# Interface mutations in a minibinder against a Flavobacteriaceae adhesin domain-containing protein

The target was an adhesin domain-containing protein from Flavobacteriaceae, possibly a single domain of it. Its site consisted largely of loops, where isoleucine, leucine and phenylalanine side chains lay among polar and charged ones.

Target sequence: MLILFTSVTQGQRQVEEQFKIAKIEQINLNFKFASEIKVVQWDQKNINVKANVLIENGEGNDAYSLKSETSSKDITIYSDFGDYFKQKNNIVLNNCDHKTEINYVVYVPKNCRLKIKSITGNVISENFSGKLETDLISGNVELKKYDGELALKTISGNLDITMKKAEIDAKTLTGTIYSDLDINVIKTHKNSSISSRIQGIVSNGSERAKLETISGNIYMRKE

Starting binder, 64 residues: DDDDEEELEKYADKVLEYVEYPSPVSKKLLKVLKKLIKAYKKVNPKPTKQLKKVEKAYKKLAKQ

Predicted starting complex, target first:
Amino acid sequence: MLILFTSVTQGQRQVEEQFKIAKIEQINLNFKFASEIKVVQWDQKNINVKANVLIENGEGNDAYSLKSETSSKDITIYSDFGDYFKQKNNIVLNNCDHKTEINYVVYVPKNCRLKIKSITGNVISENFSGKLETDLISGNVELKKYDGELALKTISGNLDITMKKAEIDAKTLTGTIYSDLDINVIKTHKNSSISSRIQGIVSNGSERAKLETISGNIYMRKE
Amino acid sequence: DDDDEEELEKYADKVLEYVEYPSPVSKKLLKVLKKLIKAYKKVNPKPTKQLKKVEKAYKKLAKQ
């Protein structure tokens, strides 16, 4: 006799959705409470989002859904939590730390235009082609290889970018810029008393890489 | 620099939108607010209304 354990598990919940691109020119991801957002480019003409969801040791998992909105030539894919966190004071938790961790693997077409918004999500890609924008609060961005344009912003996270050629504009208000690139520097600082900024050209590159953080470090590494 | 202070205010306002209610990222938002306070003091060493707004948000969030 097989006994089925119907554990109301505090374990992870897997969520996976596919989205058609058709006439879409811009992909926007808004993964508010993300932990990690791994971007993988594939040869398909659609988007696949895999989310590994753990909300408060599993208690909140069923509040999670992936949603999308299409406007003109944009698709926005976003996490939705309903009222779960707004009604948090009504949840009784007995004796443990409340772990919330939502990890994403996102498959997007090559040579796409992608913008990622998150509070805490760390954005990681082994190889990206097209245009990548980020708008993060505390998340880091790590690109091990890219081809195209970058507009990467985080408030307190680090930007760690391996690059071959670009027109660079890198700025941190209170952090440090590190690089082993041969940069043909145009400007490093103009009248700011405290910020660090490097504007220059690497390997005669013409595509812009704009890198901004308030308090994080910027690493620009030679490929 | 006036551009640095304006950018800092824009980013601070963005963070303040997220401190309205308890969230799974409140601990990380506290760290961000602390870093913003430090950045404000470096950009303008005199107390401003914007710095006090961020300090108030930090204190309120830390009590949750």
């Amino acid at each position: 006799m097989l006994i089925l354990f119907t554990s109301v598990t505090q374990g992870q919940r897997q969520v996976e959705e596919q989205f058609k691109i058709a006439k879409i020119e811009q992909i926007n991801l808004n993964f508010k409470f993300a932990s990690e957002i791994k971007v993988v480019q594939w040869d398909q003409k659609n988007i696949n989002v895999k989310a590994n969801v753990l909300i408060e040791n599993g208690e909140g998992n069923d509040a999670y859904s992936l949603k999308s909105e299409t406007s003109s030539k944009d698709i926005t894919i976003y996490s939705d939590f309903g009222d779960y966190f707004k009604q948090k004071n009504n949840i009784v938790l007995n004796n443990c730390d409340h772990k919330t961790e939502i990890n994403y693997v996102v498959y997007v077409p090559k040579n796409c235009r992608l913008k990622i918004k998150s509070i805490t999500g760390n954005v990681i890609s082994e190889n990206f082609s097209g245009k990548l924008e980020t708008d993060l609060i505390s998340g880091n961005v790590e690109l091990k290889k890219y081809d195209g344009e970058l507009a990467l912003k985080t408030i307190s996270g680090n930007l760690d970018i391996t690059m071959k050629k670009a027109e660079i504009d890198a700025k941190t208000l209170t952090g440090t810029i590190y690089s082993d690139l041969d940069i043909n520097v145009i400007k490093t600082h103009k009248n700011s008393s405290i910020s660090s900024r490097i504007q220059g050209i690497v390997s005669n590159g013409s595509e812009r890489a704009k890198l901004e953080t308030i308090s994080g470090n910027i690493y620009m590494r030679k490929e | 620099d006036d551009d640095d202070e304006e950018e800092l205010e824009k980013y601070a306002d963005k963070v303040l939108e997220y401190v309205e209610y308890p969230s799974p990222v409140s601990k990380k938002l506290l760290k961000v607010l602390k870093k913003l306070i430090k950045a404000y003091k470096k950009v303008n060493p005199k107390p401003t209304k914007q710095l006090k707004k961020v300090e108030k948000a930090y204190k309120k969030l830390a009590k949750q």

All structures and binding outcomes described here were computed, and none was measured.

The starting binder met the site with two helices and their connecting loop. Helix 1 ran from target K171 and L173 past I214 and I155 to I137, the loop covered target F33 and F85, and helix 2 returned toward target I194. Each step mutated the baseline, meaning the best design so far.

## Step 1: Y11->K + V32->Q + K42->Y

Placed in the starting binder, these mutations shifted predicted binding very unfavorably. Binder Y11 had rested on target I155 and I214, binder V32 on target I137 and S138, and binder K42 on target I194. The variant could not be placed reliably on the target. Poorer coverage of the isoleucines was a possible cause, but no single mutation could be blamed, and none was kept.

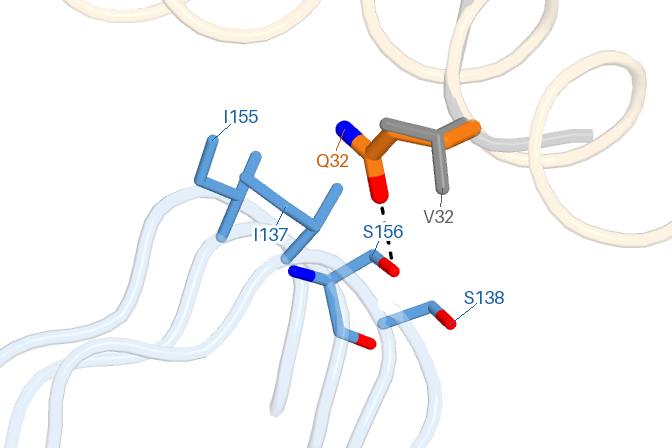
Binder V32->Q, with the old side chain in gray, the new one in orange, and target I137, S138, I155 and S156 in blue. Each close-up shows one of several predicted models, with close polar atoms joined by dashes; only those that persist from model to model count as bonds in the text.

## Step 2: Y11->Q

Predicted binding by the Y11->Q variant surpassed that of the baseline. In helix 1, glutamine preserved the packing against target I155 and I214 but gave up the tyrosine's hydrogen bond to target E212. The salt bridge from binder E7 to target K171 also disappeared, as did some packing elsewhere, so the contacts did not explain the gain. The variant became the baseline.

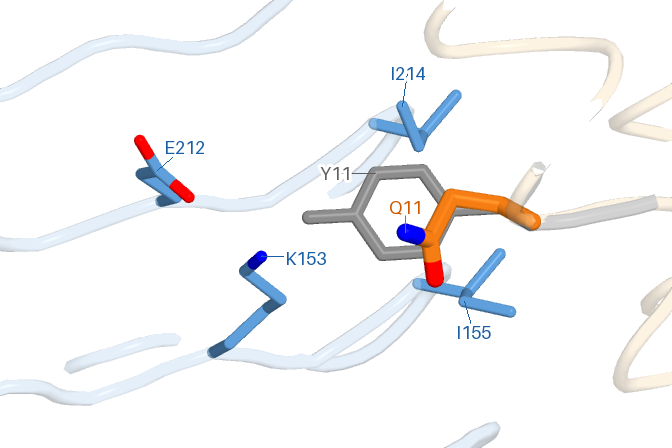
Binder Y11->Q beside target K153, I155, E212 and I214.

## Step 3: L8->A + P24->E + V43->Q

For this variant, computed affinity fell far below the baseline, and no dependable binding arrangement emerged. Binder L8 and V43 had both contacted target L173, while P24 in the binder loop had sat against target F33, F85 and T100. Shortening one hydrophobic side chain and making the others charged or polar probably undermined this nonpolar packing. The set was discarded.

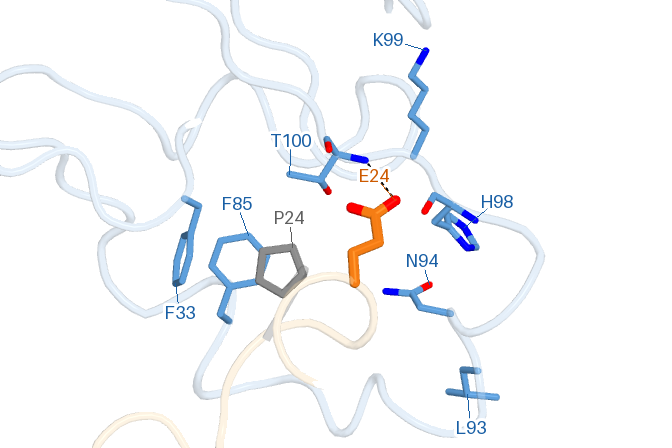
Binder P24->E among target residues including F33, F85, L93 and T100.

## Step 4: K14->Y + S26->T + V32->S

Given these mutations, binding was expected to be greatly diminished. In helix 1, Y14 replaced a salt bridge to target D135 with a hydrogen bond to its backbone and packing on target D135 and I137. In helix 2, S32 traded packing on target I137 and S138 for a hydrogen bond to target S156, while position 26 stayed peripheral. The new contacts may have been poor compensation for a charge pair and a hydrophobic contact. The baseline stood.

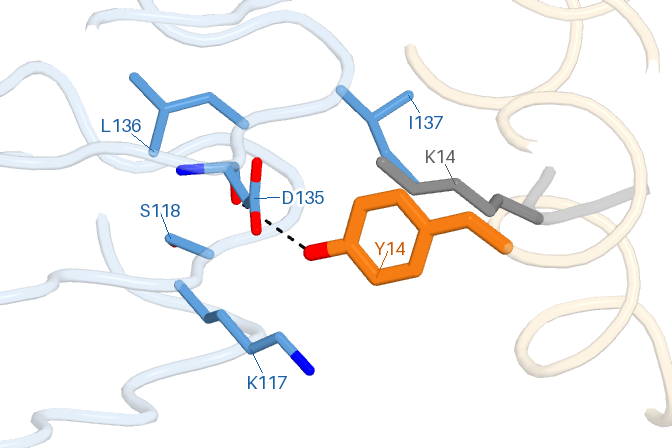
Binder K14->Y near target K117, D135 and I137.

## Step 5: E5->M + E7->L + D13->E

Set against the baseline, this helix 1 variant showed superior modelled binding. Binder E7 had lain near the like-charged target E212, whereas L7 packed against target L173, E212 and I214. Binder positions 5 and 13 made no lasting target contact before or after. The binder loop also gained contacts, P22 with target K88 and N89 and the S23 backbone with target N90, although binder V43 left target L173.

Replacing charge repulsion with hydrophobic packing at position 7 was the likeliest explanation, but that mutation was not tested alone. All three were carried forward.

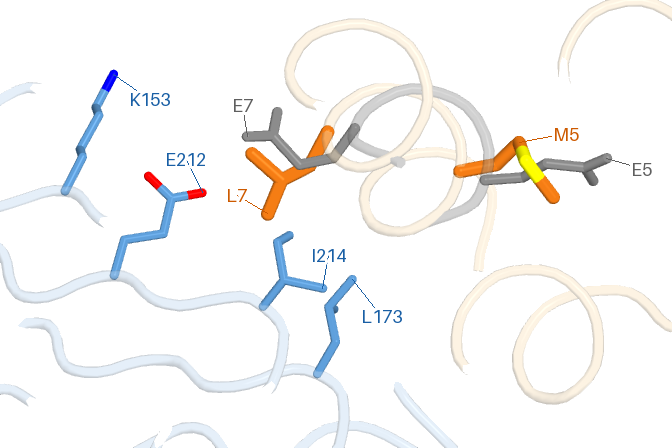
Binder E7->L and E5->M with target K153, L173, E212 and I214.

## Step 6: D1->S + S26->A + A39->L

Following these mutations, predicted affinity decreased relative to the baseline. Binder S26, at the start of helix 2, had by now been packing on target N90 and hydrogen bonding to target N94, and alanine did neither. Binder L39 gained packing on target T174, while the N-terminal residue remained marginal. Loss of the asparagine contacts, including the bond from the binder S23 backbone to target N90, may have outweighed the gains. The set was dropped.

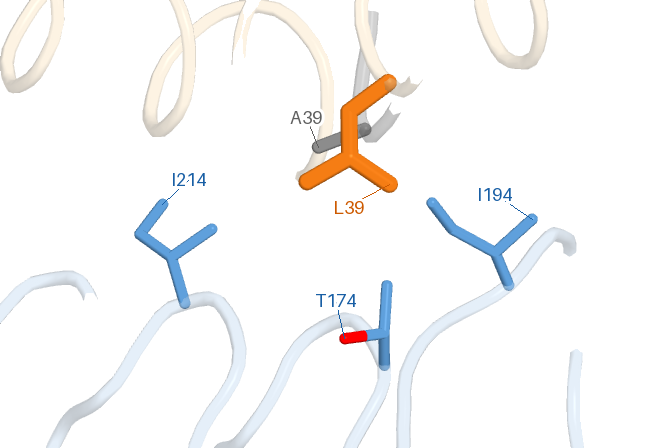
Binder A39->L beside target T174, I194 and I214.

## Step 7: K28->E

Placed in the baseline, K28->E left predicted binding about where it was. Either side chain at this helix 2 position lay against target T120, suggesting that the contact depended little on charge. The baseline kept its lysine.

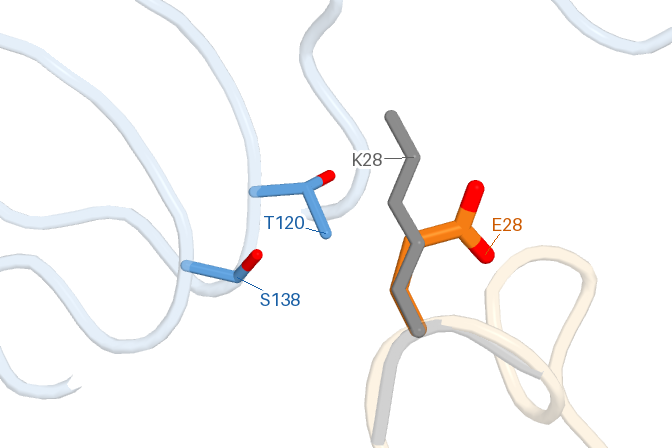
Binder K28->E next to target T120 and S138.

## Step 8: L8->H + V25->I + S26->N

Modelled binding by this variant trailed the baseline by a wide margin. Binder H8 only grazed target L173 and I214, where leucine had packed, and binder N26 lost the serine's contacts with target N90 and N94. Binder I25 retained the valine's partners, target F33, I119 and T120. Weakening two separate parts of the interface could account for the large loss, and the mutations were rejected.

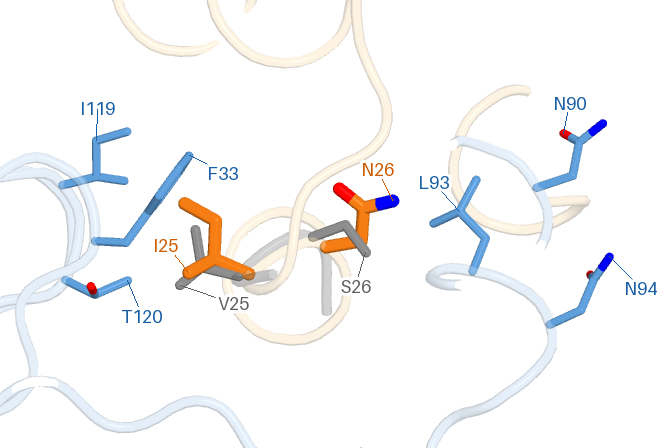
Binder V25->I and S26->N with target F33, N90, N94, I119 and T120.

## Step 9: P22->T

For the P22->T variant, predicted affinity fell relative to the baseline. The loop proline had leaned on target K88 and N89, but threonine merely brushed target F85. The neighboring binder S23 also lost its backbone hydrogen bonds to target N90 and N94. Proline restricts the backbone and probably held the loop in a shape suited to those bonds. It was retained.

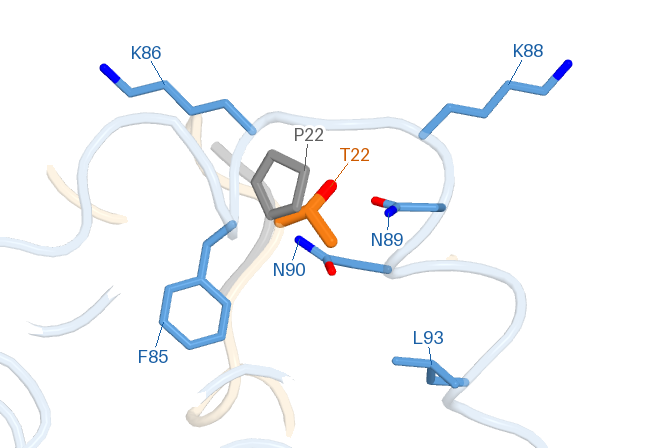
Binder P22->T near target F85, K88, N89 and N90.

## Step 10: V15->I + V25->L + Q64->M

With these mutations, the model expected diminished binding. Binder I15 in helix 1 still met target I137, and binder L25 in the loop still met target F33, I119 and T120. At the binder's C terminus, M64 exchanged a hydrogen bond to target N90 for packing on target L93. The backbone bonds of binder S23 were again lost, perhaps because extra bulk shifted the loop. The baseline was unchanged.

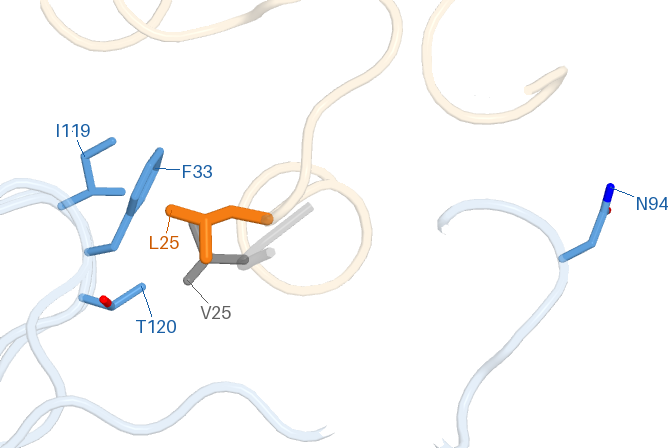
Binder V25->L among target F33, N94, I119 and T120.

## Step 11: L7->M + Y21->W + L29->A

Compared with the baseline, this variant's computed binding was far inferior. Binder M7 kept the leucine's contacts and added target K171. In helix 2, A29 no longer reached target I119, which instead met binder W21, at a loop position that had lacked a stable contact. Binder P22 moved from target K88 and N89 to F33 and F85, suggesting an unfavorable repositioning of the loop. None of the mutations was adopted.

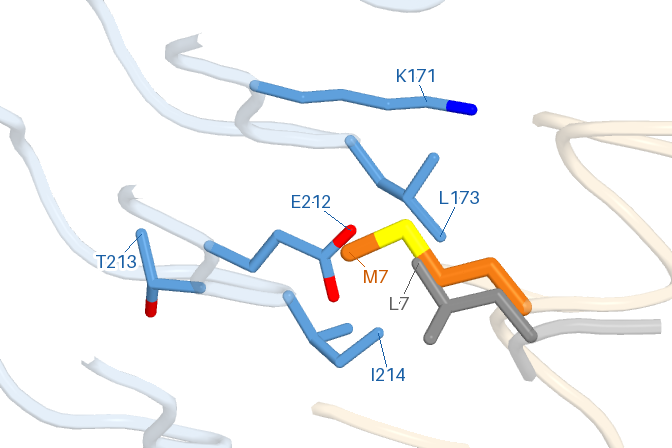
Binder L7->M beside target K171, L173, E212 and I214.

## Step 12: Y18->A

Predicted affinity following Y18->A was maintained at roughly the baseline level. The helix 1 tyrosine had packed against target K32, I119 and I137, whereas alanine scarcely reached the isoleucines. Despite its broad contact, the ring apparently added little net benefit. The baseline kept Y18.

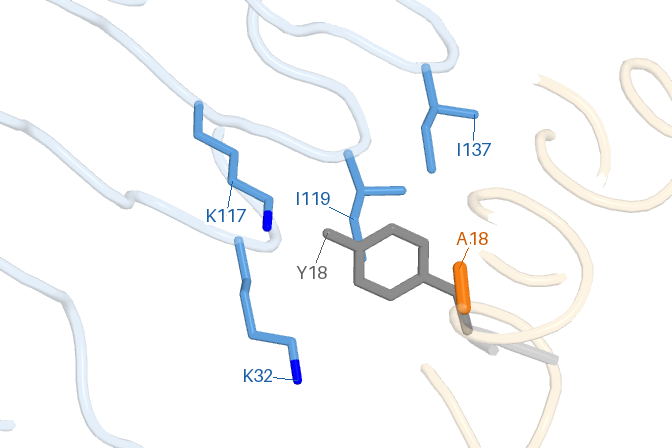
Binder Y18->A with target K32, K117, I119 and I137.

## Step 13: S23->T + P24->V + V32->I

Introduced into the baseline, these mutations shifted modelled binding strongly for the worse. Binder T23 touched target K88 in place of the backbone bonds to target N90 and N94. Binder V24 held on to target F33 and F85 but lost T100, while binder I32 kept target I137 and added S138. Altered loop geometry was a plausible cause, though an effect of the larger residue at position 32 could not be excluded. The set was discarded.

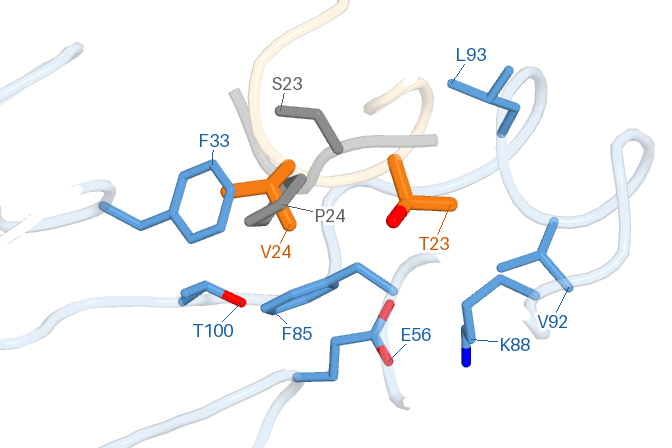
Binder S23->T and P24->V near target F33, F85, K88 and T100.

## Step 14: L8->H

Predicted binding by the L8->H variant trailed that of the baseline. Histidine stayed against target L173 but lost target I214, so the polar ring appeared to suit this aliphatic patch less well than leucine, which was retained. The loss was smaller than in step 8, implying that V25->I, S26->N or both had added to the damage there.

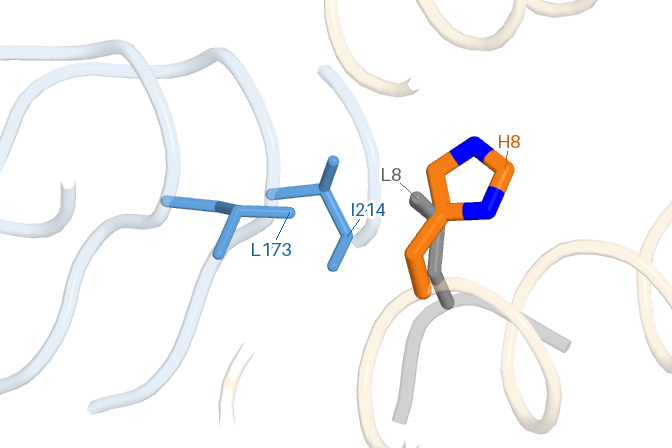
Binder L8->H beside target L173 and I214.

## Step 15: L8->W + Y21->T + K27->S

For this variant, computed affinity dropped below the baseline. Binder W8, like histidine, contacted target L173 without I214, hinting that shape mattered as well as hydrophobicity. Binder T21 only skimmed target N90. In helix 2, S27 hydrogen bonded to target N94 through its own backbone but lost the lysine's packing there. The mutations were not carried forward.

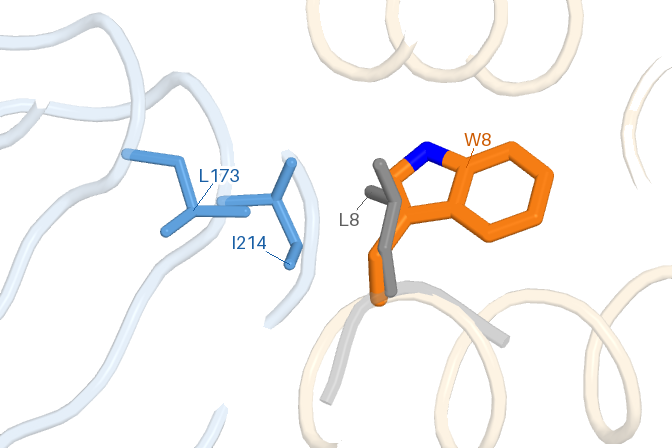
Binder L8->W beside target L173 and I214.

## Step 16: D4->K + P22->W + K28->L

Given these mutations, binding was expected to be much weaker. In helix 1, K4 kept the contacts with target L173 and S195 but lost the salt bridge to target K171, which now shared its charge. Binder W22 lay on target K32 and I119 rather than K88 and N89, and binder S23 lost its bond to target N90. Binder L28 added packing on target S138. The charge reversal and the disturbed loop were both plausible causes, and the baseline stood.

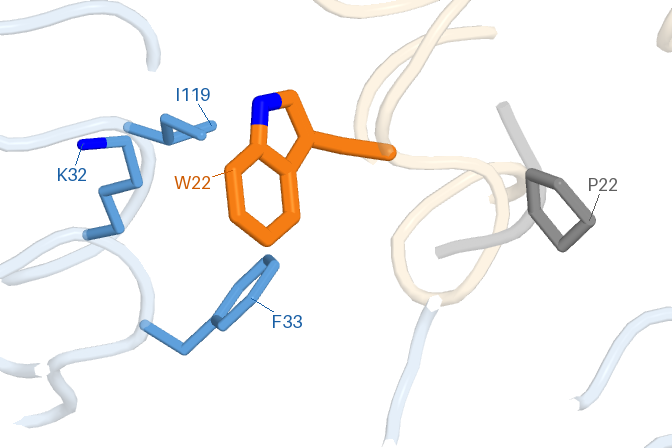
Binder P22->W with target K32, F33 and I119, the old binder superimposed on the new pose.

## Final design

The best design came from step 5 and carried E5->M + E7->L + Y11->Q + D13->E. It was predicted to bind better than the start, and its interface was modelled with confidence.

Final sequence: DDDDMELLEKQAEKVLEYVEYPSPVSKKLLKVLKKLIKAYKKVNPKPTKQLKKVEKAYKKLAKQ

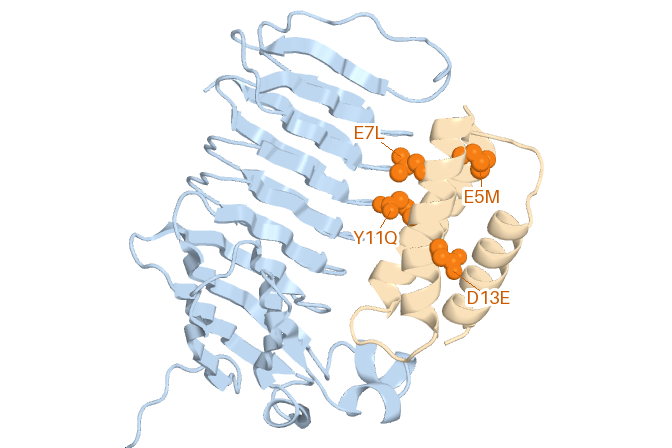
The whole final complex, with the target in pale blue, the binder in pale orange and the side chains that differ from the start as orange spheres.

## What the target wants from a binder

Along helix 1, the predictions favored leucines at binder positions 7 and 8 against target L173 and I214, and glutamine over tyrosine at position 11. Binder D4 and K14 supplied salt bridges to target K171 and D135, though neither was changed alone.

In and beside the loop, they favored binder P22, with S23 and S26 placed to hydrogen bond to the target's N90 and N94 region. Compact nonpolar P24 and V25 on the binder covered target F33, while binder L29 and V32 in helix 2 covered target I119 and I137. Apart from P22, support for these residues came from combined mutations. Binder position 18 tolerated alanine, and position 28 a charge reversal.

The predictions argued against rings at binder position 8 and against replacing P22. Less directly, they disfavored an acidic side chain near target E212, polar replacements for binder V32, and added bulk at binder positions 23 to 26.